# Designing a minibinder against an AMP-binding protein

A helix-borne tryptophan, flanked by leucines and a tyrosine, marks this site on the AMP-binding protein of Mangrovibacter phragmitis. The starting design, a 92-residue minibinder, lays its strands around that helix.

Target sequence: MRIIDSQEHDELTQIALFWTASWKYPQWIAVKDSNHEISYGEQRDWMLRIVQFLKDEGVHAGDRFAIEPPPGFGLIASILAVQFIDAAYVPLNRNAPVARNSLILNDSQPRMIINESGHSNFAGFQAKSLYQMLWYLLLRIHY

Starting binder: ERFRSKRFDFRNKSVSVSEEGDNYVLRITRDGETEEFRQPKDIMDATYDDERDEVEFRSRRSGRSLRIGRDDDGRPVFRMRDASGSTLTLRS

Modelled complex:
């Protein structure tokens, strides 16, 4: 008998459903905020670009990432990219006490923190900037 | 206009871009700590948009462009456009 964590099951289902919808309904609106709408096809393309960035940074299936960002299309695409490579994300709460986030990081031992600035308040954990990712994508030919 | 340097400050954060020798350099500062990322300038063009107070980098290699500016609250914002016109926005 196999027992699957309900959170892991939901994440696998989410990425599989997104992947299918992104090819079947590429023109449908997938993400919307006050200033911007992104279709399923567009979100897939941005997700795949982030996947390539993560792979170039040495990310592998089974790796864990802490995410500490404000919401936005880039964050959503990053979460999808982490799920797509069969890695796991660990959400940090910017408003939570440092001790709380430190416990989360020490328990999960993520390979890195993904946030906007690339600055880590937590000793022993490297952060990668989402801004740096866009800077990198200026040169990226594929995706 | 020819671009040399531009800085966007907001609270404890700063984003700056500059032409330094053979590179364009992105610097991201938070709480006094700075990370620095370099790109060769000969594969991209940088221009300053005086009307919007924004810097735009256009890559000859990828066909993508990146605009760095501010949102309505004055926070640094990055907007990338791919060759097809699709955009991705990252807010501070």
């Amino acid at each position: 008998m196999r027992i699957i964590d309900s959170q892991e099951h939901d994440e696998l289902t989410q990425i599989a459903l997104f992947w299918t919808a992104s090819w079947k309904y590429p023109q449908w609106i997938a993400v919307k905020d006050s200033n911007h709408e992104i279709s399923y096809g567009e979100q897939r393309d941005w997700m795949l670009r982030i996947v390539q960035f993560l792979k170039d940074e040495g990310v592998h299936a089974g790796d864990r990432f802490a995410i500490e960002p404000p919401p936005g299309f880039g964050l959503i695409a990053s979460i999808l990219a982490v799920q797509f490579i069969d890695a796991a994300y660990v959400p940090l709460n910017r408003n939570a006490p440092v001790a709380r986030n430190s416990l989360i990081l020490n328990d999960s031992q993520p390979r890195m923190i993904i946030n906007e600035s690339g600055h880590s308040n937590f000793a022993g954990f490297q952060a990668k900037s989402l801004y740096q990712m866009l800077w990198y994508l200026l040169l990226r030919i594929h995706y | 206009e020819r671009f040399r340097s531009k800085r966007f400050d907001f609270r404890n954060k700063s984003v700056s871009v500059s032409e330094e020798g053979d590179n364009y350099v992105l610097r991201i500062t938070r709480d006094g700590e700075t990370e620095e990322f370099r790109q060769p300038k000969d594969i991209m063009d940088a221009t300053y948009d005086d009307e919007r107070d924004e810097v735009e980098f256009r890559s000859r290699r990828s066909g993508r462009s990146l605009r760095i500016g501010r949102d309505d609250d004055g926070r640094p914002v990055f907007r990338m456009r791919d060759a097809s016109g699709s955009t991705l926005t990252l807010r501070s």

All structures and outcomes here are computed predictions, and none has been confirmed by experiment. The tryptophan is target residue W135. Each candidate makes one or more swaps in the running best binder, initially the starting design.

## Candidate 1

Q: What does F78→V do?

A: It underperforms the start in silico by a wide margin. In strand 8, the phenylalanine rests against target Y131 and L134. With valine the binder cannot be placed reliably, perhaps because the shorter side chain leaves a hydrophobic gap.

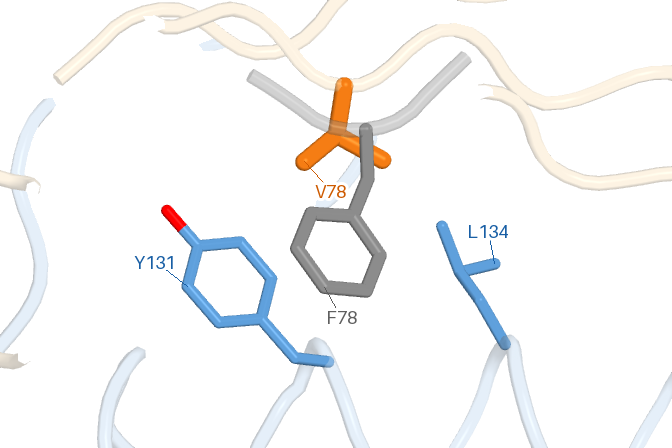
F78→V is overlaid on the earlier pose, with the old side chain gray, the new one orange, and target Y131 and L134 blue. The close-ups each come from a single predicted structure, whose polar contacts are dashed; the description keeps to bonds found in a majority of the models.

## Candidate 2

Q: How does L88→Y fare?

A: It underperforms in silico. This strand 9 leucine nestles against target W46, F73 and G74. Tyrosine leaves the pose uncertain, and its hydroxyl may suit that nonpolar patch poorly.

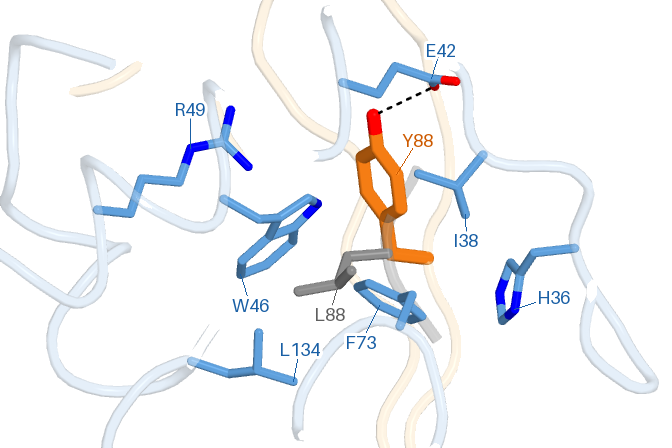
L88→Y appears with target residues including W46, F73 and L134.

## Candidate 3

Q: What follows from F57→W/T87→V?

A: The pair underperforms in silico. Binder F57 meets target W135, while binder T87 hydrogen-bonds to target H36 and W46. No dependable pose emerges, so either the larger ring or the missing hydroxyl could be responsible.

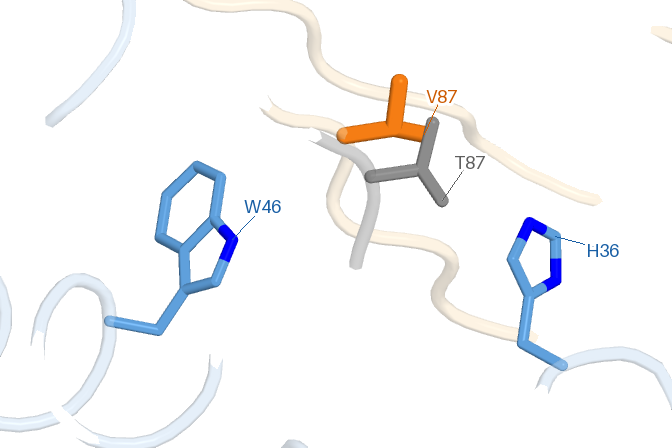
T87→V is shown with target H36 and W46.

## Candidate 4

Q: What happens with I28→A?

A: This swap underperforms in silico. In strand 3, alanine still reaches target Y131 but gives up S117. New contacts form elsewhere, yet binder Y24 and F37 lose interactions with target W135, which may outweigh them.

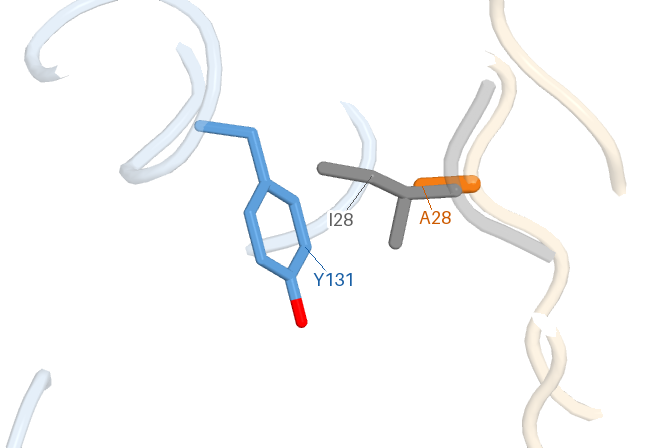
I28→A appears beside target Y131, with the old binder overlaid on the new pose.

## Candidate 5

Q: How does Q39→N compare?

A: It outperforms the start in silico and becomes the running best. The shorter amide in strand 4 keeps the hydrogen bond to the backbone of target W135 and still lies against W135 and L139. Binder V17 now reaches that tryptophan too, suggesting a closer fit.

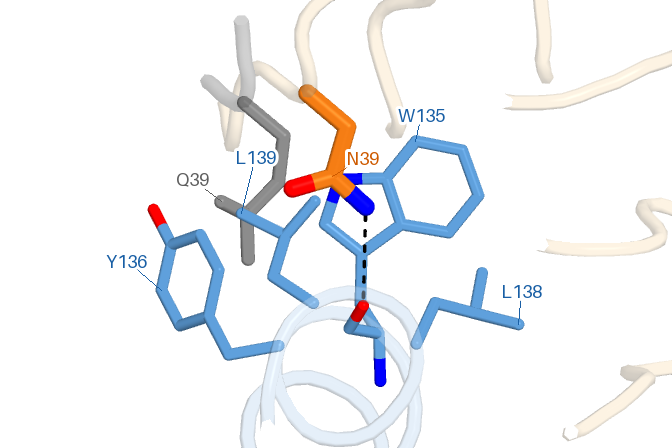
Q39→N is shown with target W135, Y136, L138 and L139.

## Candidate 6

Q: With Q39→N carried forward, what does R30→H/L90→F do?

A: It underperforms heavily in silico. Binder position 30 trades target H119 for S117, while position 90 gains target G74 and M133 but loses Y131. Binder V17 and Y24 leave target W135, though binder F37 settles against it. Either swap could drive this shift.

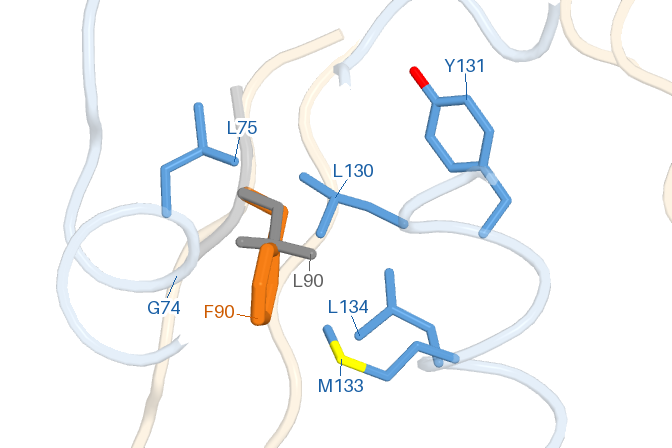
L90→F appears with target residues including G74, L130, Y131 and M133.

## Candidate 7

Q: What is the effect of L66→A?

A: In silico, it underperforms by far. This strand 7 leucine spans target L134, W135 and L138. Alanine probably cannot fill that central space, and the binder's placement becomes doubtful.

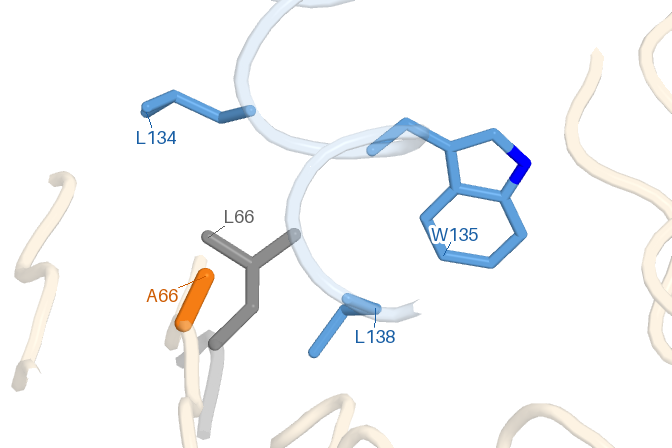
L66→A is overlaid on the earlier pose beside target L134, W135 and L138.

## Candidate 8

Q: How does L90→R turn out?

A: It greatly underperforms in silico. The strand 9 leucine contacts target L130, Y131 and L134. Arginine yields no reliable arrangement, plausibly because burying a charge among those side chains is costly.

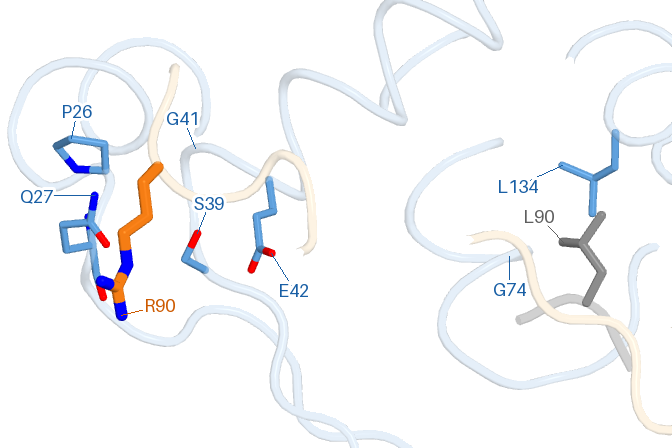
L90→R is overlaid on the earlier pose, with target residues including E42, G74 and L134.

## Candidate 9

Q: What about V17→A/T87→I?

A: Together they underperform sharply in silico. Binder V17 touches target W135, and binder T87 hydrogen-bonds to target H36. The swaps trim the first side chain and remove the second's hydroxyl, but their effects cannot be separated and the pose is unresolved.

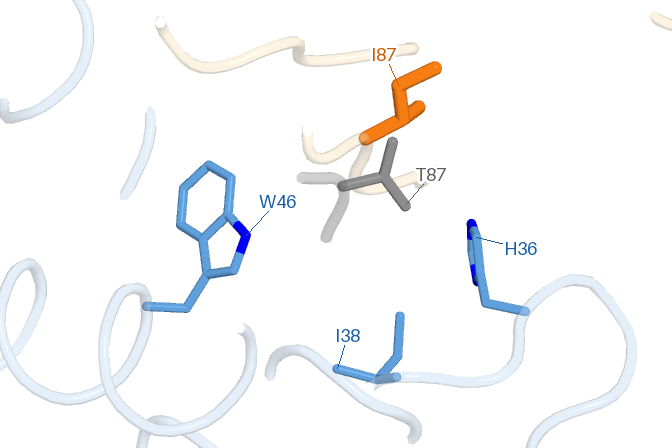
T87→I is shown with target H36, I38 and W46.

## Candidate 10

Q: Where does R38→M/L90→F land?

A: It underperforms in silico, far behind the running best. Binder R38 only grazes target W135, whereas binder L90 sits against target L130, Y131 and L134. The new pose is uncertain. Sharing L90→F with candidate 6 hints at crowding, though neither isolates that swap.

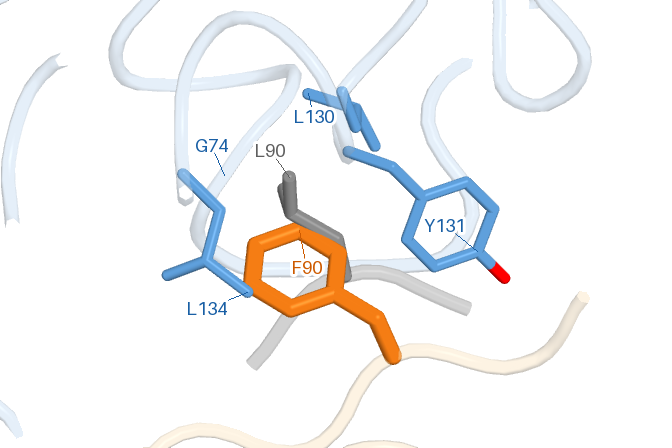
L90→F appears with target G74, L130, Y131 and L134.

## Candidate 11

Q: What does S62→A change?

A: The design underperforms markedly in silico. This loop serine hydrogen-bonds to the backbone of target L138. Without its hydroxyl the binder has no trustworthy placement, suggesting that the bond anchors the loop at the helix end.

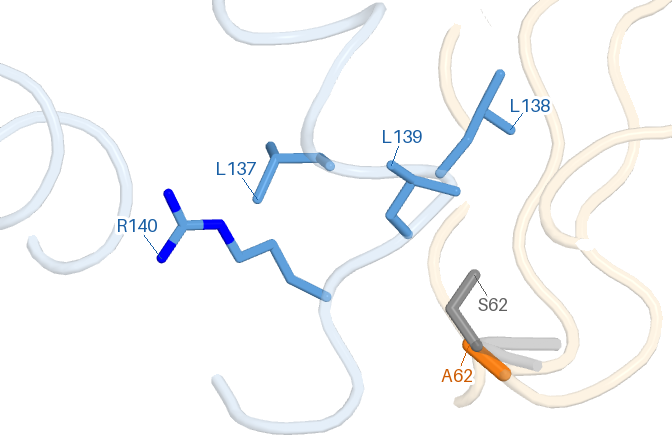
S62→A is overlaid on the earlier pose near target L137, L138, L139 and R140.

## Candidate 12

Q: How does R64→Y/D82→R perform?

A: It underperforms severely in silico. Binder R64 hydrogen-bonds to the target backbone at L137, R140, H142 and Y143, and binder D82 forms a salt bridge with target R49. Tyrosine is unlikely to reproduce that network, and the charge reversal could repel R49, but the pose is too uncertain to tell.

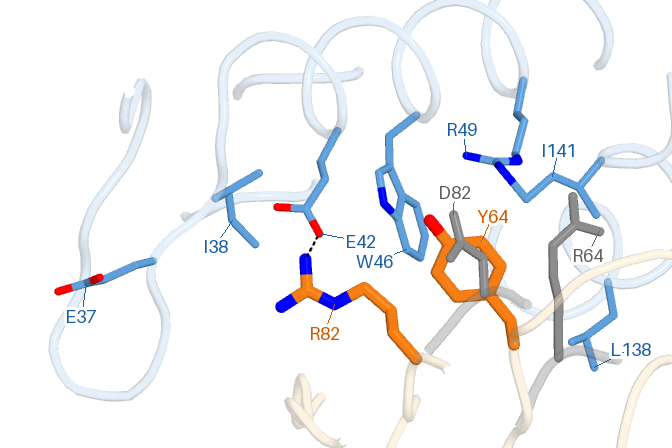
R64→Y/D82→R appears with target residues including W46, R49, L138 and I141.

## Candidate 13

Q: What comes of K13→P/E33→I?

A: In silico, the pair underperforms substantially. Binder K13 forms a salt bridge with target E116, although near the like-charged R94, and binder E33 shares a backbone hydrogen bond with target H119. No clear pose results. Proline may distort strand 2, but neither swap is tested alone.

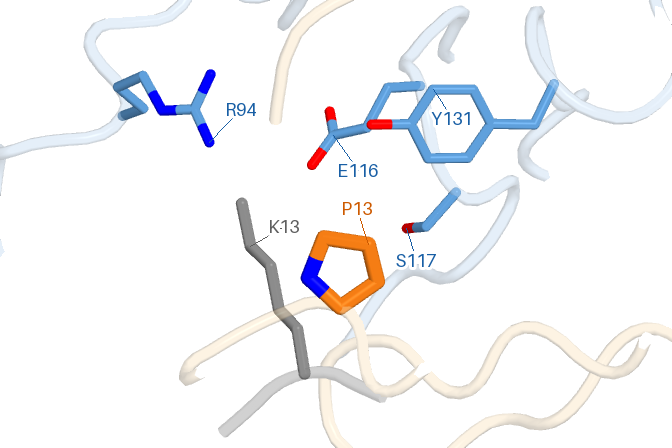
K13→P is overlaid on the earlier pose with target R94, E116, S117 and Y131.

## Candidate 14

Q: How does the design respond to D31→A?

A: It underperforms in silico by a large margin. This loop aspartate only brushes target N121, yet the variant cannot be positioned with confidence. The contacts do not explain the result.

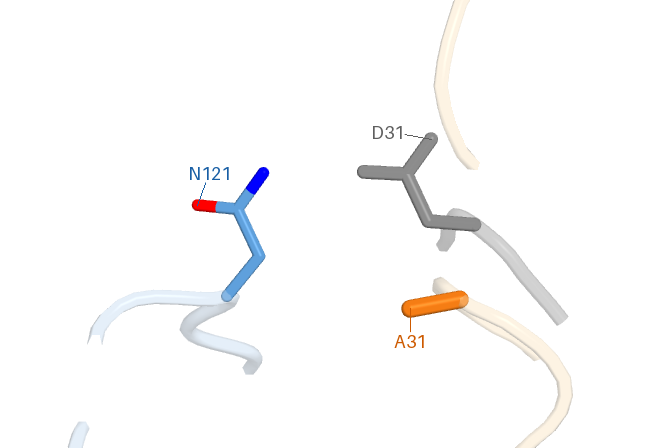
D31→A is overlaid on the earlier pose beside target N121.

## Candidate 15

Q: What does S65→V/L66→F bring?

A: This candidate strongly underperforms in silico. Binder S65 has only marginal contact with target L138, while binder L66 fits among target L134, W135 and L138. The pose becomes unreliable. A rigid ring might fit poorly there, though the valine could also contribute.

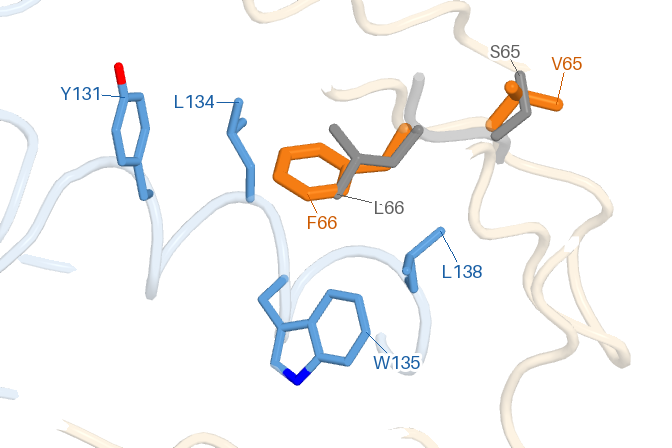
S65→V/L66→F is overlaid on the earlier pose with target Y131, L134, W135 and L138.

## Candidate 16

Q: How does V17→I/L90→A fare?

A: It outperforms the running best in silico, and both swaps carry forward. Binder I17 only skims target W135, and binder A90 keeps target L130 and Y131 while releasing L134. Binder P76 gains a backbone hydrogen bond with target Y131, although the salt bridge to target E116, a contact with S117 and the hydrogen bond to H36 disappear. Alanine may let the strands settle closer, but the credit belongs to the pair.

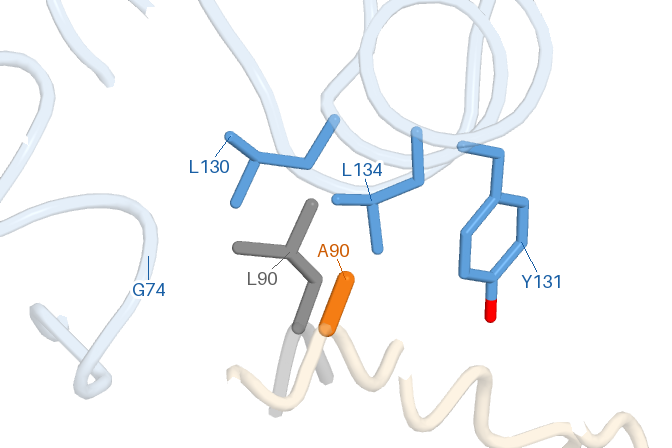
L90→A is shown with target G74, L130, Y131 and L134.

## Candidate 17

Q: What happens with L88→F/R91→N?

A: It roughly ties in silico and is not kept. Phenylalanine retains target W46, F73 and G74 and adds I50, M133 and L134, while binder N91 gains a backbone hydrogen bond with target E116. A ring therefore seems tolerable at binder position 88, though the extra contacts bring no net gain.

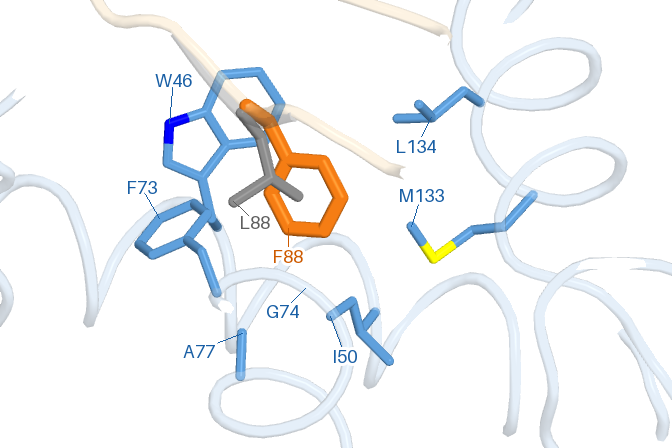
L88→F appears with target residues including W46, I50, F73 and M133.

## Candidate 18

Q: What is the result of L26→I/R64→A?

A: The pair underperforms steeply in silico. Binder L26 leans on target W135, and binder R64 bonds to the target backbone at and beyond the helix end. The variant has no dependable pose. As in candidate 12, losing the arginine is a plausible cause, but it is not isolated.

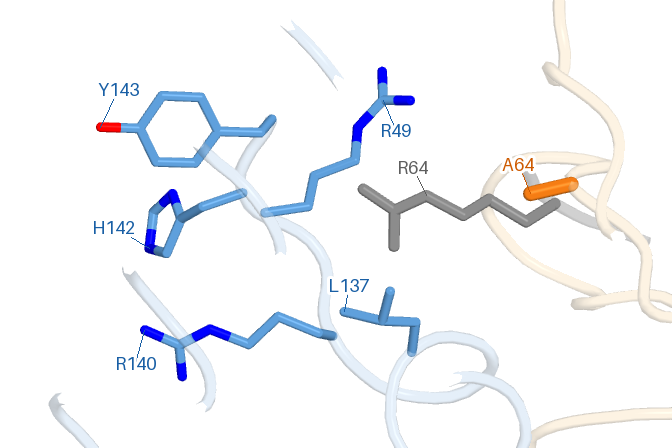
R64→A is overlaid on the earlier pose with target R49, L137, R140, H142 and Y143.

## Candidate 19

Q: How does S86→R compare?

A: It greatly underperforms in silico. The strand 9 serine hydrogen-bonds to target E42 and W46. Arginine instead forms a salt bridge with E42, touches target I38 and bonds to the backbone of target E37. Meanwhile binder R64 loses its bonds to target H142 and Y143, so the new interactions may cost more than they return.

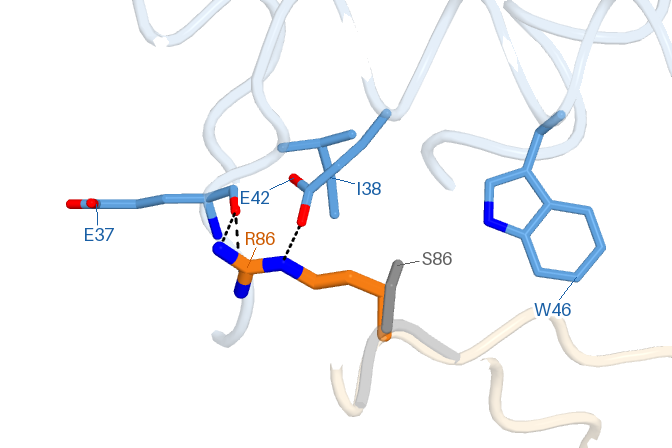
S86→R appears with target E37, I38, E42 and W46, with the old binder overlaid on the new pose.

## The overall best

The best design is candidate 16, carrying V17→I/Q39→N/L90→A. It far outperforms the start in silico, and its interface is predicted with confidence.

Final binder: ERFRSKRFDFRNKSVSISEEGDNYVLRITRDGETEEFRNPKDIMDATYDDERDEVEFRSRRSGRSLRIGRDDDGRPVFRMRDASGSTLTARS

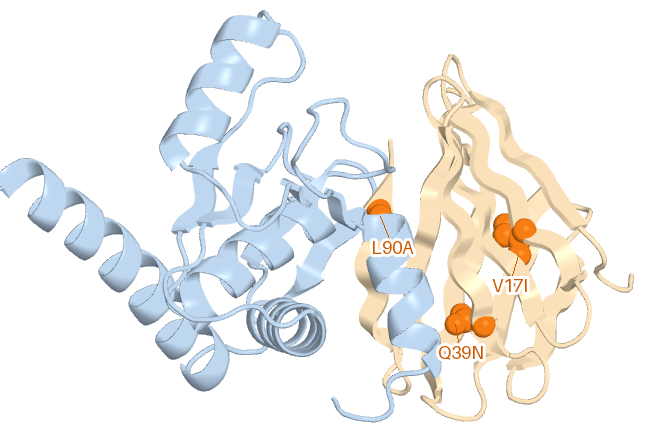
The final complex shows the target in pale blue and the binder in pale orange, with the side chains from V17→I/Q39→N/L90→A as orange spheres.

## What this target wants

The predictions favor a hydrophobic cradle for target Y131, L134, W135 and L138. Single swaps support keeping large nonpolar side chains at binder F78, L66 and I28. Binder Y24, L26 and F57 surround the tryptophan, while binder M80 and L88 cover target W46.

At the helix end, the predictions favor polar side chains that bond to the target backbone: binder N39, S62 and probably R64. On the flank, they prefer serine to arginine at binder position 86, and binder D82 supplies an acidic partner for target R49. A small residue suits binder position 90, at least alongside I17.

The modelled results argue against hollowing out the hydrophobic core, removing those backbone anchors, placing tyrosine at binder position 88, or putting arginine, and probably phenylalanine, at 90. They also favor keeping binder D31, despite its minimal contact with the target.